# Binder variants against a bacterial molybdopterin synthase sulfur carrier subunit

The target is the sulfur carrier subunit of bacterial molybdopterin synthase.

Target sequence: MSLKVIVPTPLRPSLNNQDELSVDFEGTLKEFLLSLAQEYPKVSQYIFDDQKEVRKFINFYVNDQDIRDLDSTETILKSGDVLSIVPSIAGGCSGTF

Starting binder: SPDDESSYSKEEKQRIYERIAELLIQALEELLKQVENGAEGEVEYEFTEEDLKDLPPWGVEMLKNMNKEMTKEINEELKKKKQ

Modelled complex:
Amino acid sequence: MSLKVIVPTPLRPSLNNQDELSVDFEGTLKEFLLSLAQEYPKVSQYIFDDQKEVRKFINFYVNDQDIRDLDSTETILKSGDVLSIVPSIAGGCSGTF
Amino acid sequence: SPDDESSYSKEEKQRIYERIAELLIQALEELLKQVENGAEGEVEYEFTEEDLKDLPPWGVEMLKNMNKEMTKEINEELKKKKQ
């Protein structure tokens, strides 16, 4: 069993036209993202700013749970987990103003 | 009514949120291309009428607000690089 990574359609050209990756990885989300940035530099531009900080408008879900409700970038990824990389919609839910 | 997010079903709202996410990634890609191409001054992205045609007014407002915040953060990053 491997880690499944789901990306939005516009990022597929940066992932060899894959909308889903199966990766043999266990460790923290932070460690995974650093390894992803090495293998797919263009994806790194979408996720990280020039200071290697995750962009404020990008969010992550592990098994459909927002990582902010977990351990954030220290969240442990295991074989069989599903990681989703998406724009943050949370701020948009407050558009009732 | 089309101006009221709460009048939409959960399934309709989810579809609209997914379209907004798709459009935001499209905007991000274009903004980053402008940065890569050495844009003079600040970068920006405006959605076309075709992009917006399937969104209700509250969805258009949500998308534009999120794009404004995203664009602001990228431009702040550009300022730091130019110091």

None of these binders has been made or assayed; all structures and binding effects are computed predictions.

## The first helix and the target's Asp50 loop

The first variant combines Glu22Leu, Gln26Arg and Leu28Ala in the binder's first helix, and computed binding goes down. In the starting design, Glu22 and Gln26 only graze the target's Pro10, while Leu28 rests against its Tyr46 and Phe57. The variant cannot be placed reliably on the target. Shrinking leucine to alanine may remove useful hydrophobic contact, but the three effects cannot be separated.

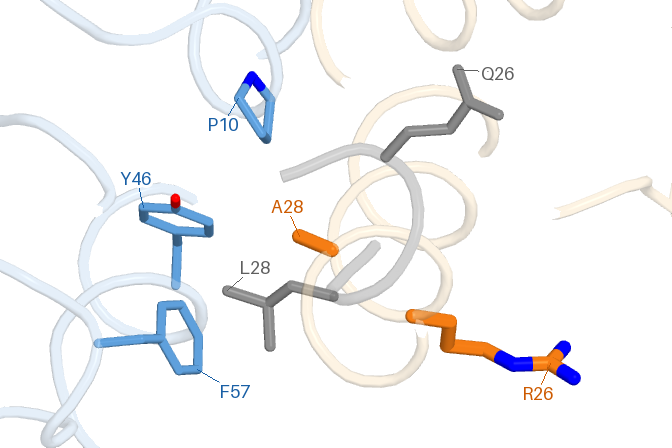
Leu28Ala and Gln26Arg near the target's Pro10, Tyr46 and Phe57, with old side chains gray, new ones orange and target residues blue. Here and below, any dashes link polar atoms that lie close in one sampled model; the text goes by what most predictions agree on, which may be fewer bonds.

Lys81Gln, in the third helix, is disfavored by the calculation. Lysine forms a salt bridge with the target's Asp50, which neutral glutamine cannot reproduce. The variant's placement is uncertain, so the missing charge is only a plausible cause. The starting design remains the running best.

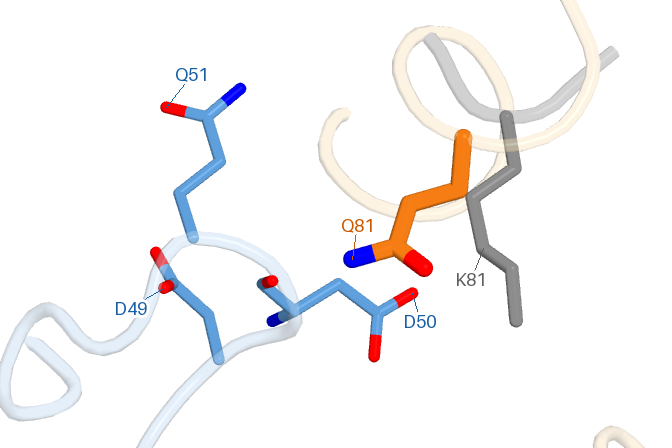
Lys81Gln, laid onto the earlier design's pose, beside the target's Asp49, Asp50 and Gln51.

Ile25Phe, in the first helix, gives a large predicted gain. Isoleucine touches the target's Pro8, Pro10 and Pro87; phenylalanine keeps those contacts and reaches the strand residues Ile58 and Val86. The bigger ring seems to fill this hydrophobic hollow more completely. Binder Met66 also picks up the target's Phe97. This variant becomes the running best.

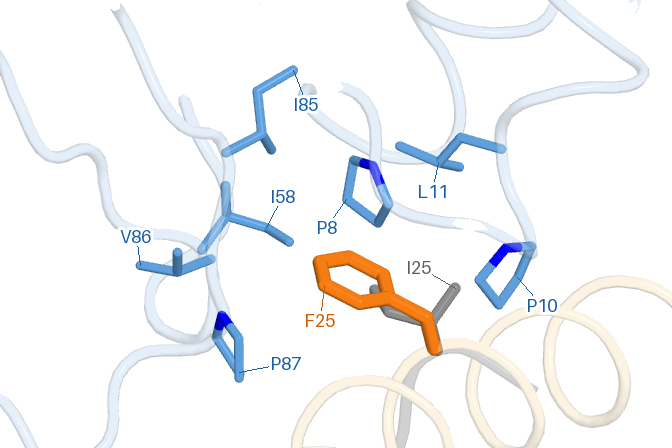
Ile25Phe among the target's Pro8, Pro10, Ile58, Val86 and Pro87.

With Leu28Met, Met62Gln and Glu77Val together, computed binding falls sharply, and no dependable pose emerges. In the running best, Leu28 meets the target's Tyr46 and Phe57, and Met62 meets its Ile89. Binder Glu77 forms a salt bridge with the target's Arg55 and a hydrogen bond to the backbone of its Asp50. Valine can make neither bond, though the other substitutions may share the blame.

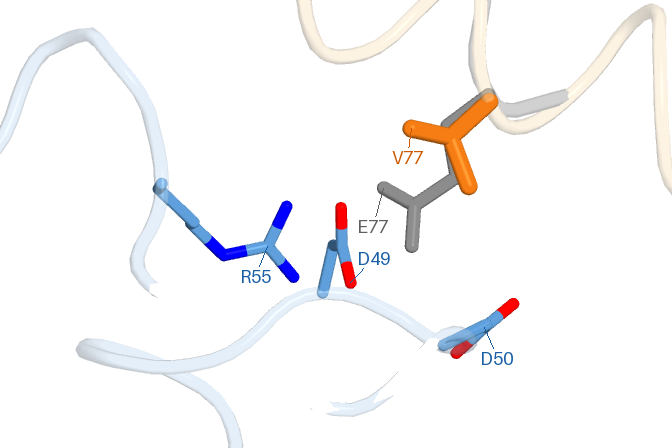
Glu77Val, laid onto the earlier design's pose, near the target's Asp49, Asp50 and Arg55.

Glu73His, in the third helix, brings a predicted loss. Histidine lies against the target's Lys56 and Phe57 just as glutamate does, but lacks a negative charge to complement the lysine. Binder Glu77 also loses its hold on the target's Asp50 and sits near the like-charged Asp49, and binder Met66 leaves the target's Phe97. These indirect shifts may contribute.

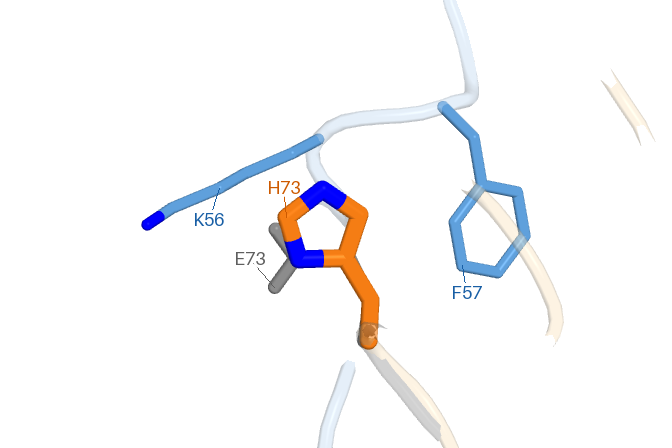
Glu73His against the target's Lys56 and Phe57.

## The target's tail and proline patch

Tyr17Arg leaves computed binding about where it was. Tyrosine, in the first helix, has no lasting contact, whereas arginine hydrogen-bonds to the backbone of the target's Thr96 and lies along its Phe97. Both belong to the C-terminal tail, whose likely flexibility may limit what such contacts are worth. The running best is unchanged.

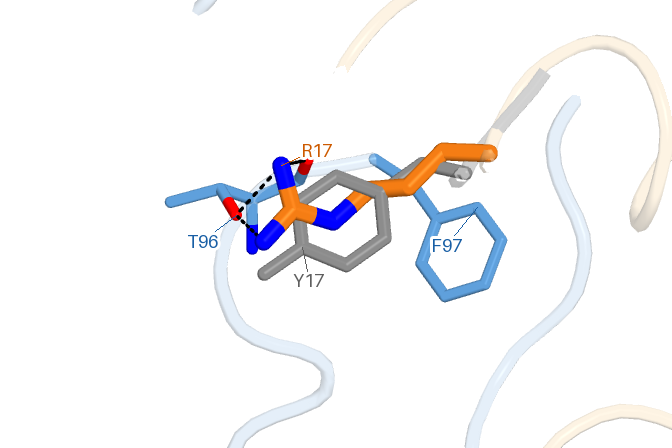
Tyr17Arg beside the target's Thr96 and Phe97.

The combination of Tyr17Arg, Ala21Thr and Glu22Asp is favored by the calculation. Arg17 again touches the target's Phe97. Thr21 keeps alanine's contact with the target's Pro87 and adds its Pro8. Where Glu22 only brushes the target's Pro10, the shorter Asp22 settles against it and hydrogen-bonds to both the side chain and backbone of the target's Thr9. Aspartate is well suited to accepting such bonds at the start of a helix. Binder Met62 also gains the target's Phe97, while Phe25 gives up its Pro87.

Since Tyr17Arg alone makes little difference, the benefit probably involves position 21, position 22 or both. All three substitutions are carried forward.

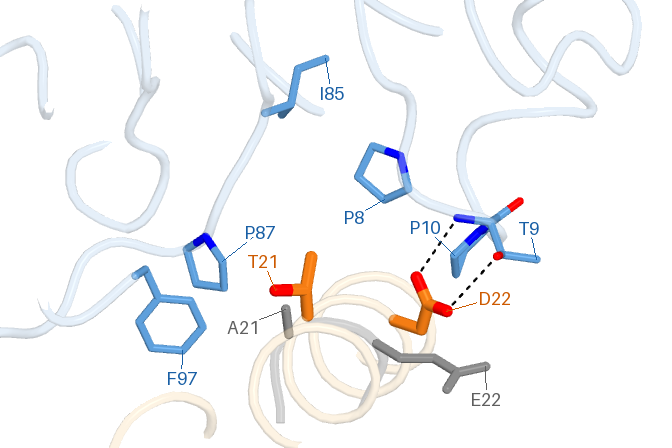
Ala21Thr and Glu22Asp near the target's Pro8, Thr9, Pro10 and Pro87.

Gln26Met produces no clear predicted change. Methionine makes fuller contact with the target's Pro10 than glutamine does, but this nonpolar addition, apparently at the rim of the patch, earns little. Gln26 stays.

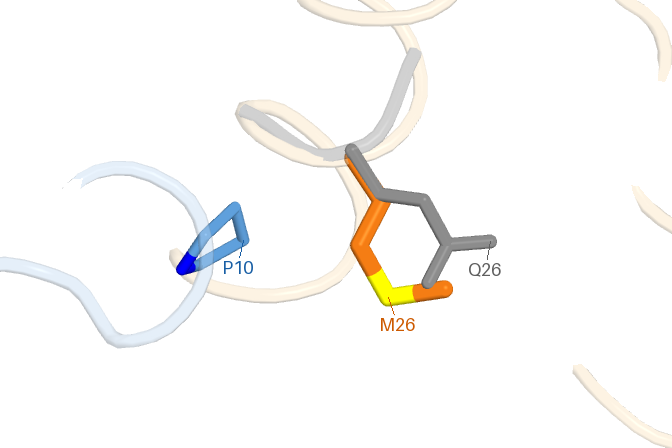
Gln26Met next to the target's Pro10.

## The charged loop and the hydrophobic hollow

Computed binding goes down with Glu5Asp, Glu73Lys and Glu77Asp. Binder position 5, in a loop, stays clear of the target. Lys73 still touches the target's Lys56 and Phe57, but now sets a positive charge beside a lysine. Asp77 loses glutamate's bonds to the target's Arg55 and Asp50 backbone, and is left near its acidic Asp49. Either third-helix substitution could account for the drop.

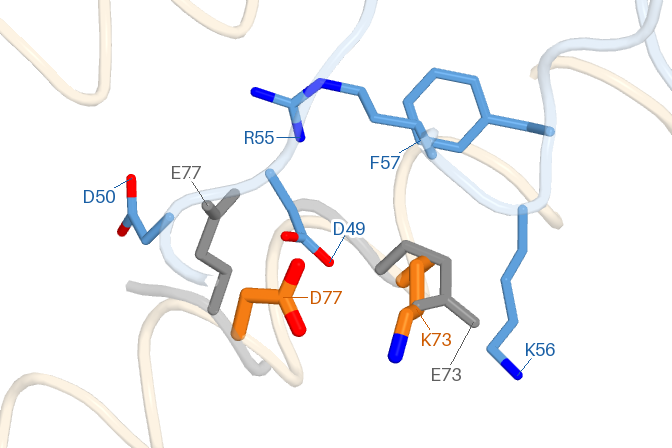
Glu77Asp and Glu73Lys facing the target's Asp49, Asp50, Arg55, Lys56 and Phe57.

The calculation disfavors Thr21Ile. Isoleucine retains threonine's contacts with the target's Pro8 and Pro87 and adds its Phe97, so the contacts do not explain the loss. A smaller or more polar side chain may simply fit better here, and Thr21 is kept.

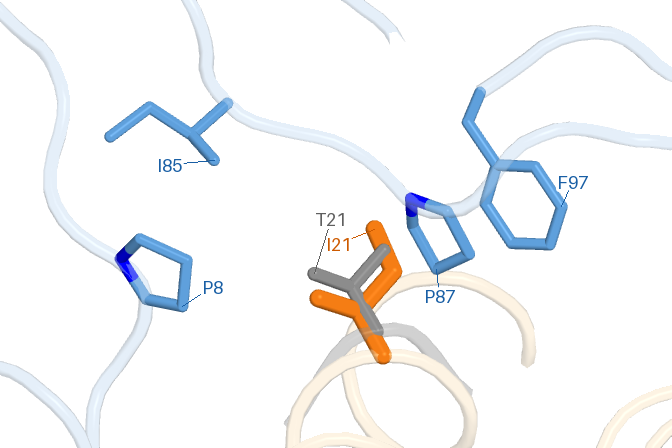
Thr21Ile among the target's Pro8, Ile85, Pro87 and Phe97.

Phe25Tyr, Ile74Leu and Glu77Tyr together cause a large predicted loss, leaving the binder's position unresolved. In the running best, Phe25 is enclosed by the target's Pro8, Pro10, Leu11, Ile58 and Ile85, an unpromising setting for a tyrosine hydroxyl. Binder Ile74 leans on the target's Phe57, and replacing Glu77 removes the charge that pairs with its Arg55. No single substitution can be held responsible.

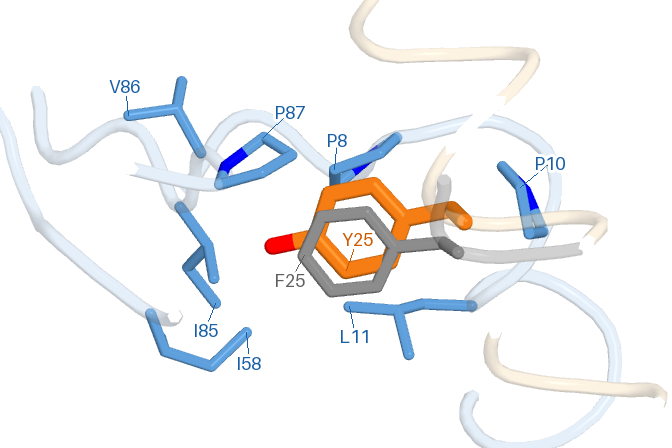
Phe25Tyr near the target's Pro8, Pro10, Leu11, Ile58 and Ile85.

For Phe25Leu, computed binding goes down. Leucine still touches the target's Pro8 and Pro10 but falls short of its Leu11, Ile58 and Ile85. Binder Leu32 also loses the target's Tyr46. In this background, the shallower fit appears to carry a cost, and phenylalanine remains.

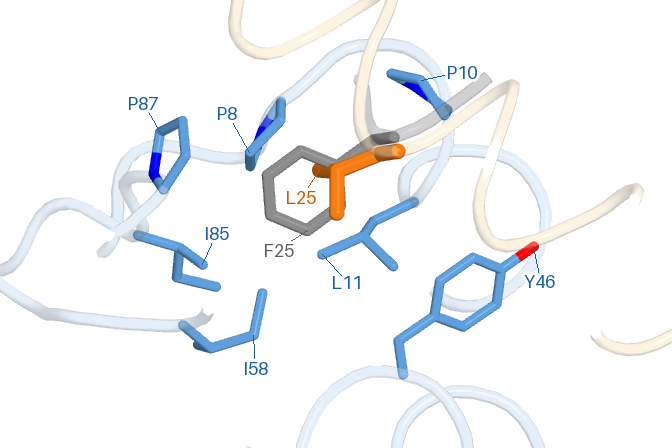
Phe25Leu with the target's Pro8, Pro10, Leu11, Tyr46, Ile58 and Ile85.

## The edge around the target's Tyr46

A variant with Thr21Ile, Glu29Asp and Glu36Lys, all in the first helix, is disfavored. Ile21 again adds the target's Phe97. Asp29 keeps glutamate's contact with the target's Tyr46 and gains a hydrogen bond to it, while Lys36 loses a faint contact with its Gln45. Binder Phe25 slips off the target's Ile85, and binder Glu77 shifts from Asp50 toward the acidic Asp49. Thr21Ile is unfavorable alone and may be enough to explain the result.

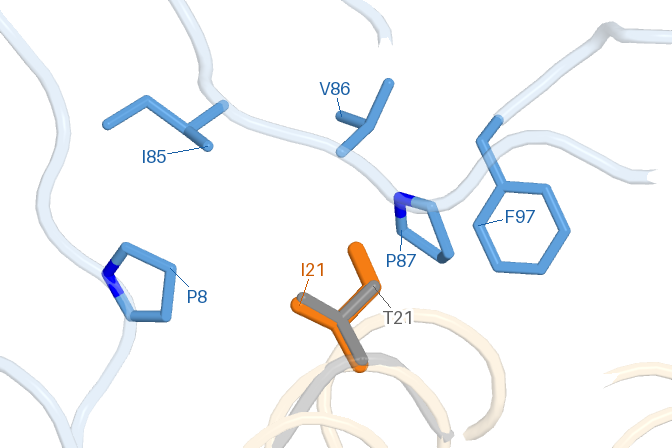
Thr21Ile near the target's Pro8, Ile85, Val86, Pro87 and Phe97.

Glu29Gly, Lys33Glu and Lys80Arg yield a predicted gain. Glycine nearly abandons the contact that Glu29 makes with the target's Tyr46, and position 33 has no lasting target contact either way. In the third helix, Arg80 forms a salt bridge with the target's Asp50, which Lys80 does not, while binder Lys81 lets go of that aspartate. Arginine's broad guanidinium group may pair better with the carboxylate, or glycine may relieve crowding; the variant does not distinguish these. It becomes the running best.

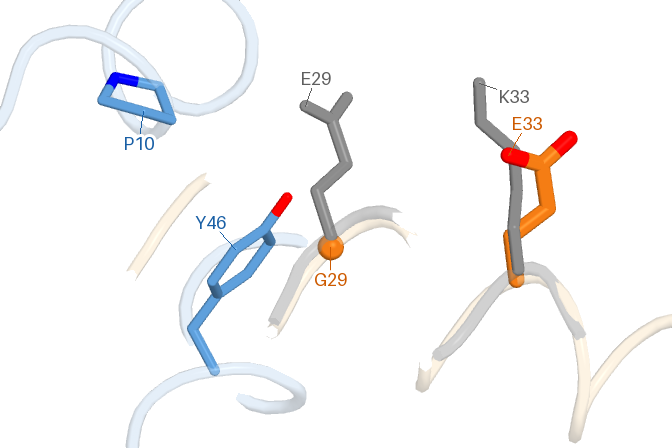
Glu29Gly and Lys33Glu, shown with the target's Pro10 and Tyr46.

Computed binding drops steeply with Arg17Tyr, Phe25Ile and Leu28Ile. Tyr17 loses arginine's contacts with the target's Thr96 and Phe97, and binder Ile20, Met62 and Met66 lose that phenylalanine too. Ile25 reaches the target's Pro8, Pro10 and Leu11 but no longer its Ile58, Ile85 or Val86. Ile28 keeps leucine's partners, the target's Tyr46 and Phe57. The result fits the earlier advantage of phenylalanine over isoleucine, although the detached tail may also matter.

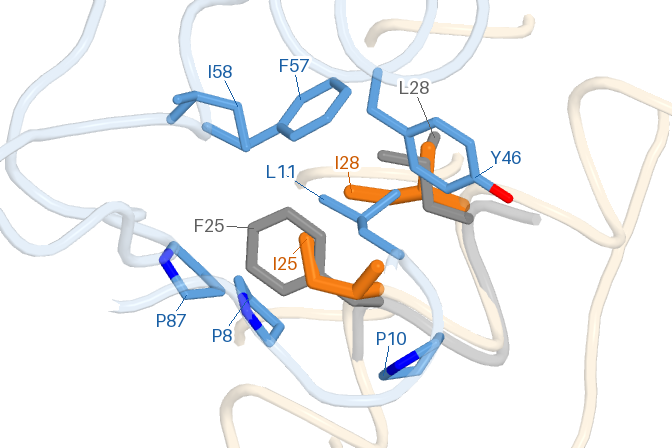
Phe25Ile and Leu28Ile near the target's Pro8, Pro10, Leu11, Tyr46, Phe57 and Ile58.

Leu28Met, Glu36Arg and Glu77Asp give a predicted loss. Met28 adds the target's Ile58 to leucine's contacts, and Arg36 hydrogen-bonds to its Gln45, which glutamate only skims. Asp77, however, loses the bonds to the target's Arg55 and Asp50 backbone while lying near the negative charges of both Asp49 and Asp50. The salt bridge to Asp50 also passes from binder Arg80 back to Lys81. Aspartate again looks too short, though it is never tried alone. The running best stands.

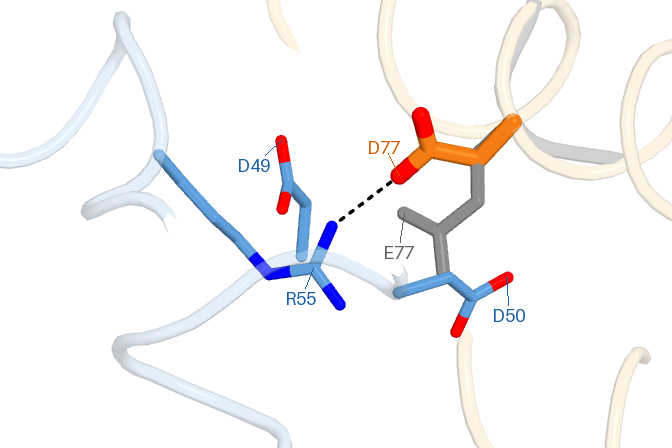
Glu77Asp beside the target's Asp49, Asp50 and Arg55.

## The binder's N-terminal end and the hollow

Glu5Lys has essentially no effect on computed binding. Neither side chain at this loop position holds a target contact, consistent with an indifference to charge. Binder Arg17 loses its hydrogen bond to the backbone of the target's Thr96 at no evident cost. The substitution is not kept.

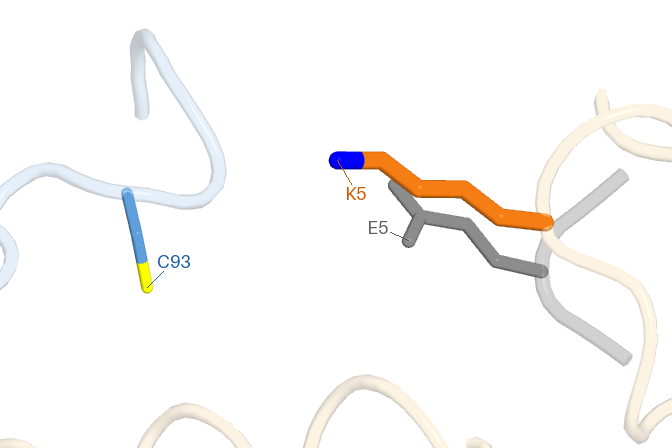
Glu5Lys, shown with the target's Cys93.

The calculation is similarly indifferent to Gln14Thr, early in the first helix. Glutamine makes only glancing contact with the target's Thr96, and threonine makes none that lasts, so there seems little to lose. Gln14 stays.

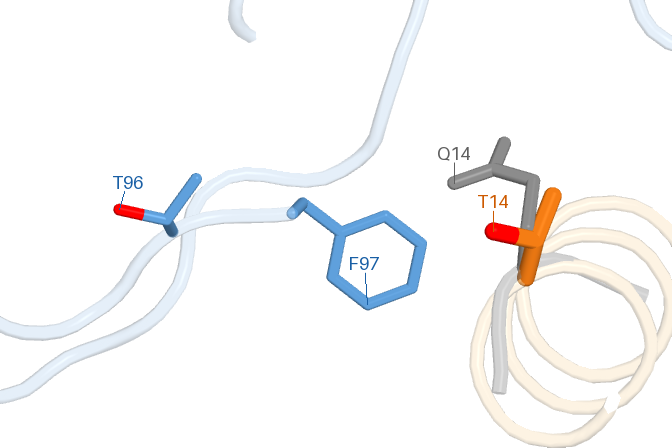
Gln14Thr near the target's Thr96 and Phe97.

Phe25Leu, applied to the present running best, leaves computed binding roughly level. Leucine again keeps only the target's Pro8 and Pro10, giving up its Leu11, Ile58, Ile85 and Val86. The contacts do not explain why this is tolerated now and penalized earlier; the value of the deeper fit may depend on the rest of the binder. Phe25 is retained.

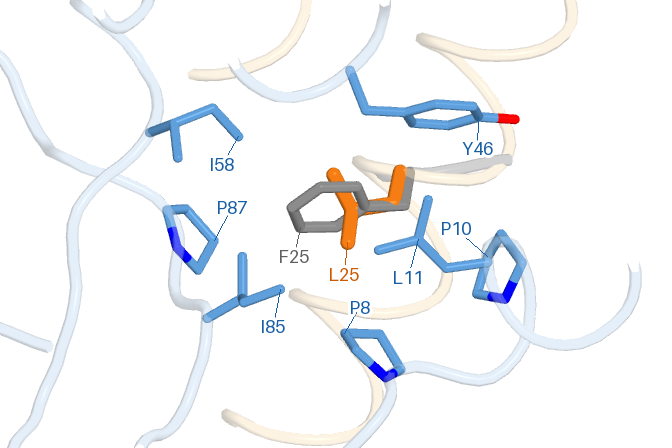
Phe25Leu among the target's Pro8, Pro10, Leu11, Ile58 and Ile85.

## What the target wants from a binder

The best design overall carries Tyr17Arg, Ala21Thr, Glu22Asp, Ile25Phe, Glu29Gly, Lys33Glu and Lys80Arg. Its predicted binding is far better than the starting design's, and its interface is modelled with confidence.

Final binder: SPDDESSYSKEEKQRIRERITDLLFQALGELLEQVENGAEGEVEYEFTEEDLKDLPPWGVEMLKNMNKEMTKEINEELKRKKQ

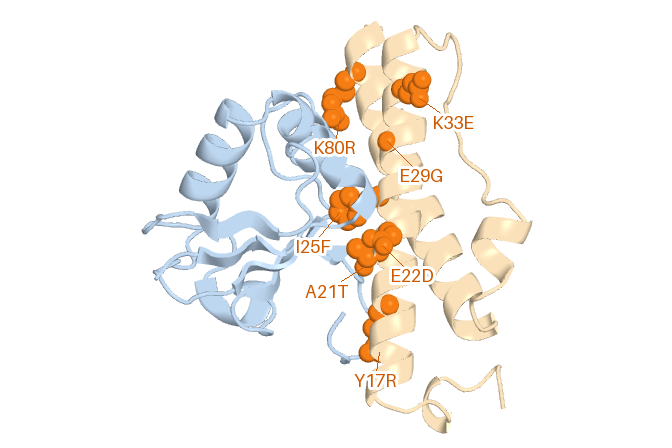
The whole final complex, with the target pale blue, the binder pale orange and side chains that differ from the start as orange spheres.

The predictions favor a large nonpolar side chain at binder position 25, reaching past the target's Pro8 and Pro10 toward its Ile58, Ile85 and Val86. Phenylalanine serves best, isoleucine does much worse, and leucine keeps pace in only one background. Nearby, they favor the pairing of a compact Thr21 with Asp22, which hydrogen-bonds to the target's Thr9.

Binder Leu28, Leu32, Met70 and Ile74 cover the target's Tyr46 and Phe57, while Arg17, Ile20, Met62 and Met66 gather around its Phe97. These mostly nonpolar contacts belong to the favored design, but their individual worth is largely untested.

Along the target's charged loop, the predictions favor glutamate at binder position 73 beside the target's Lys56, a glutamate at 77 long enough to reach its Arg55, and a positive residue at 80 or 81 for its Asp50. They argue against isoleucine at 21, histidine at 73 and removing the charge that meets Asp50. Every variant replacing Glu77 is also disfavored, though always alongside other substitutions. Changes at binder positions 5, 14 and 26 offer little predicted benefit.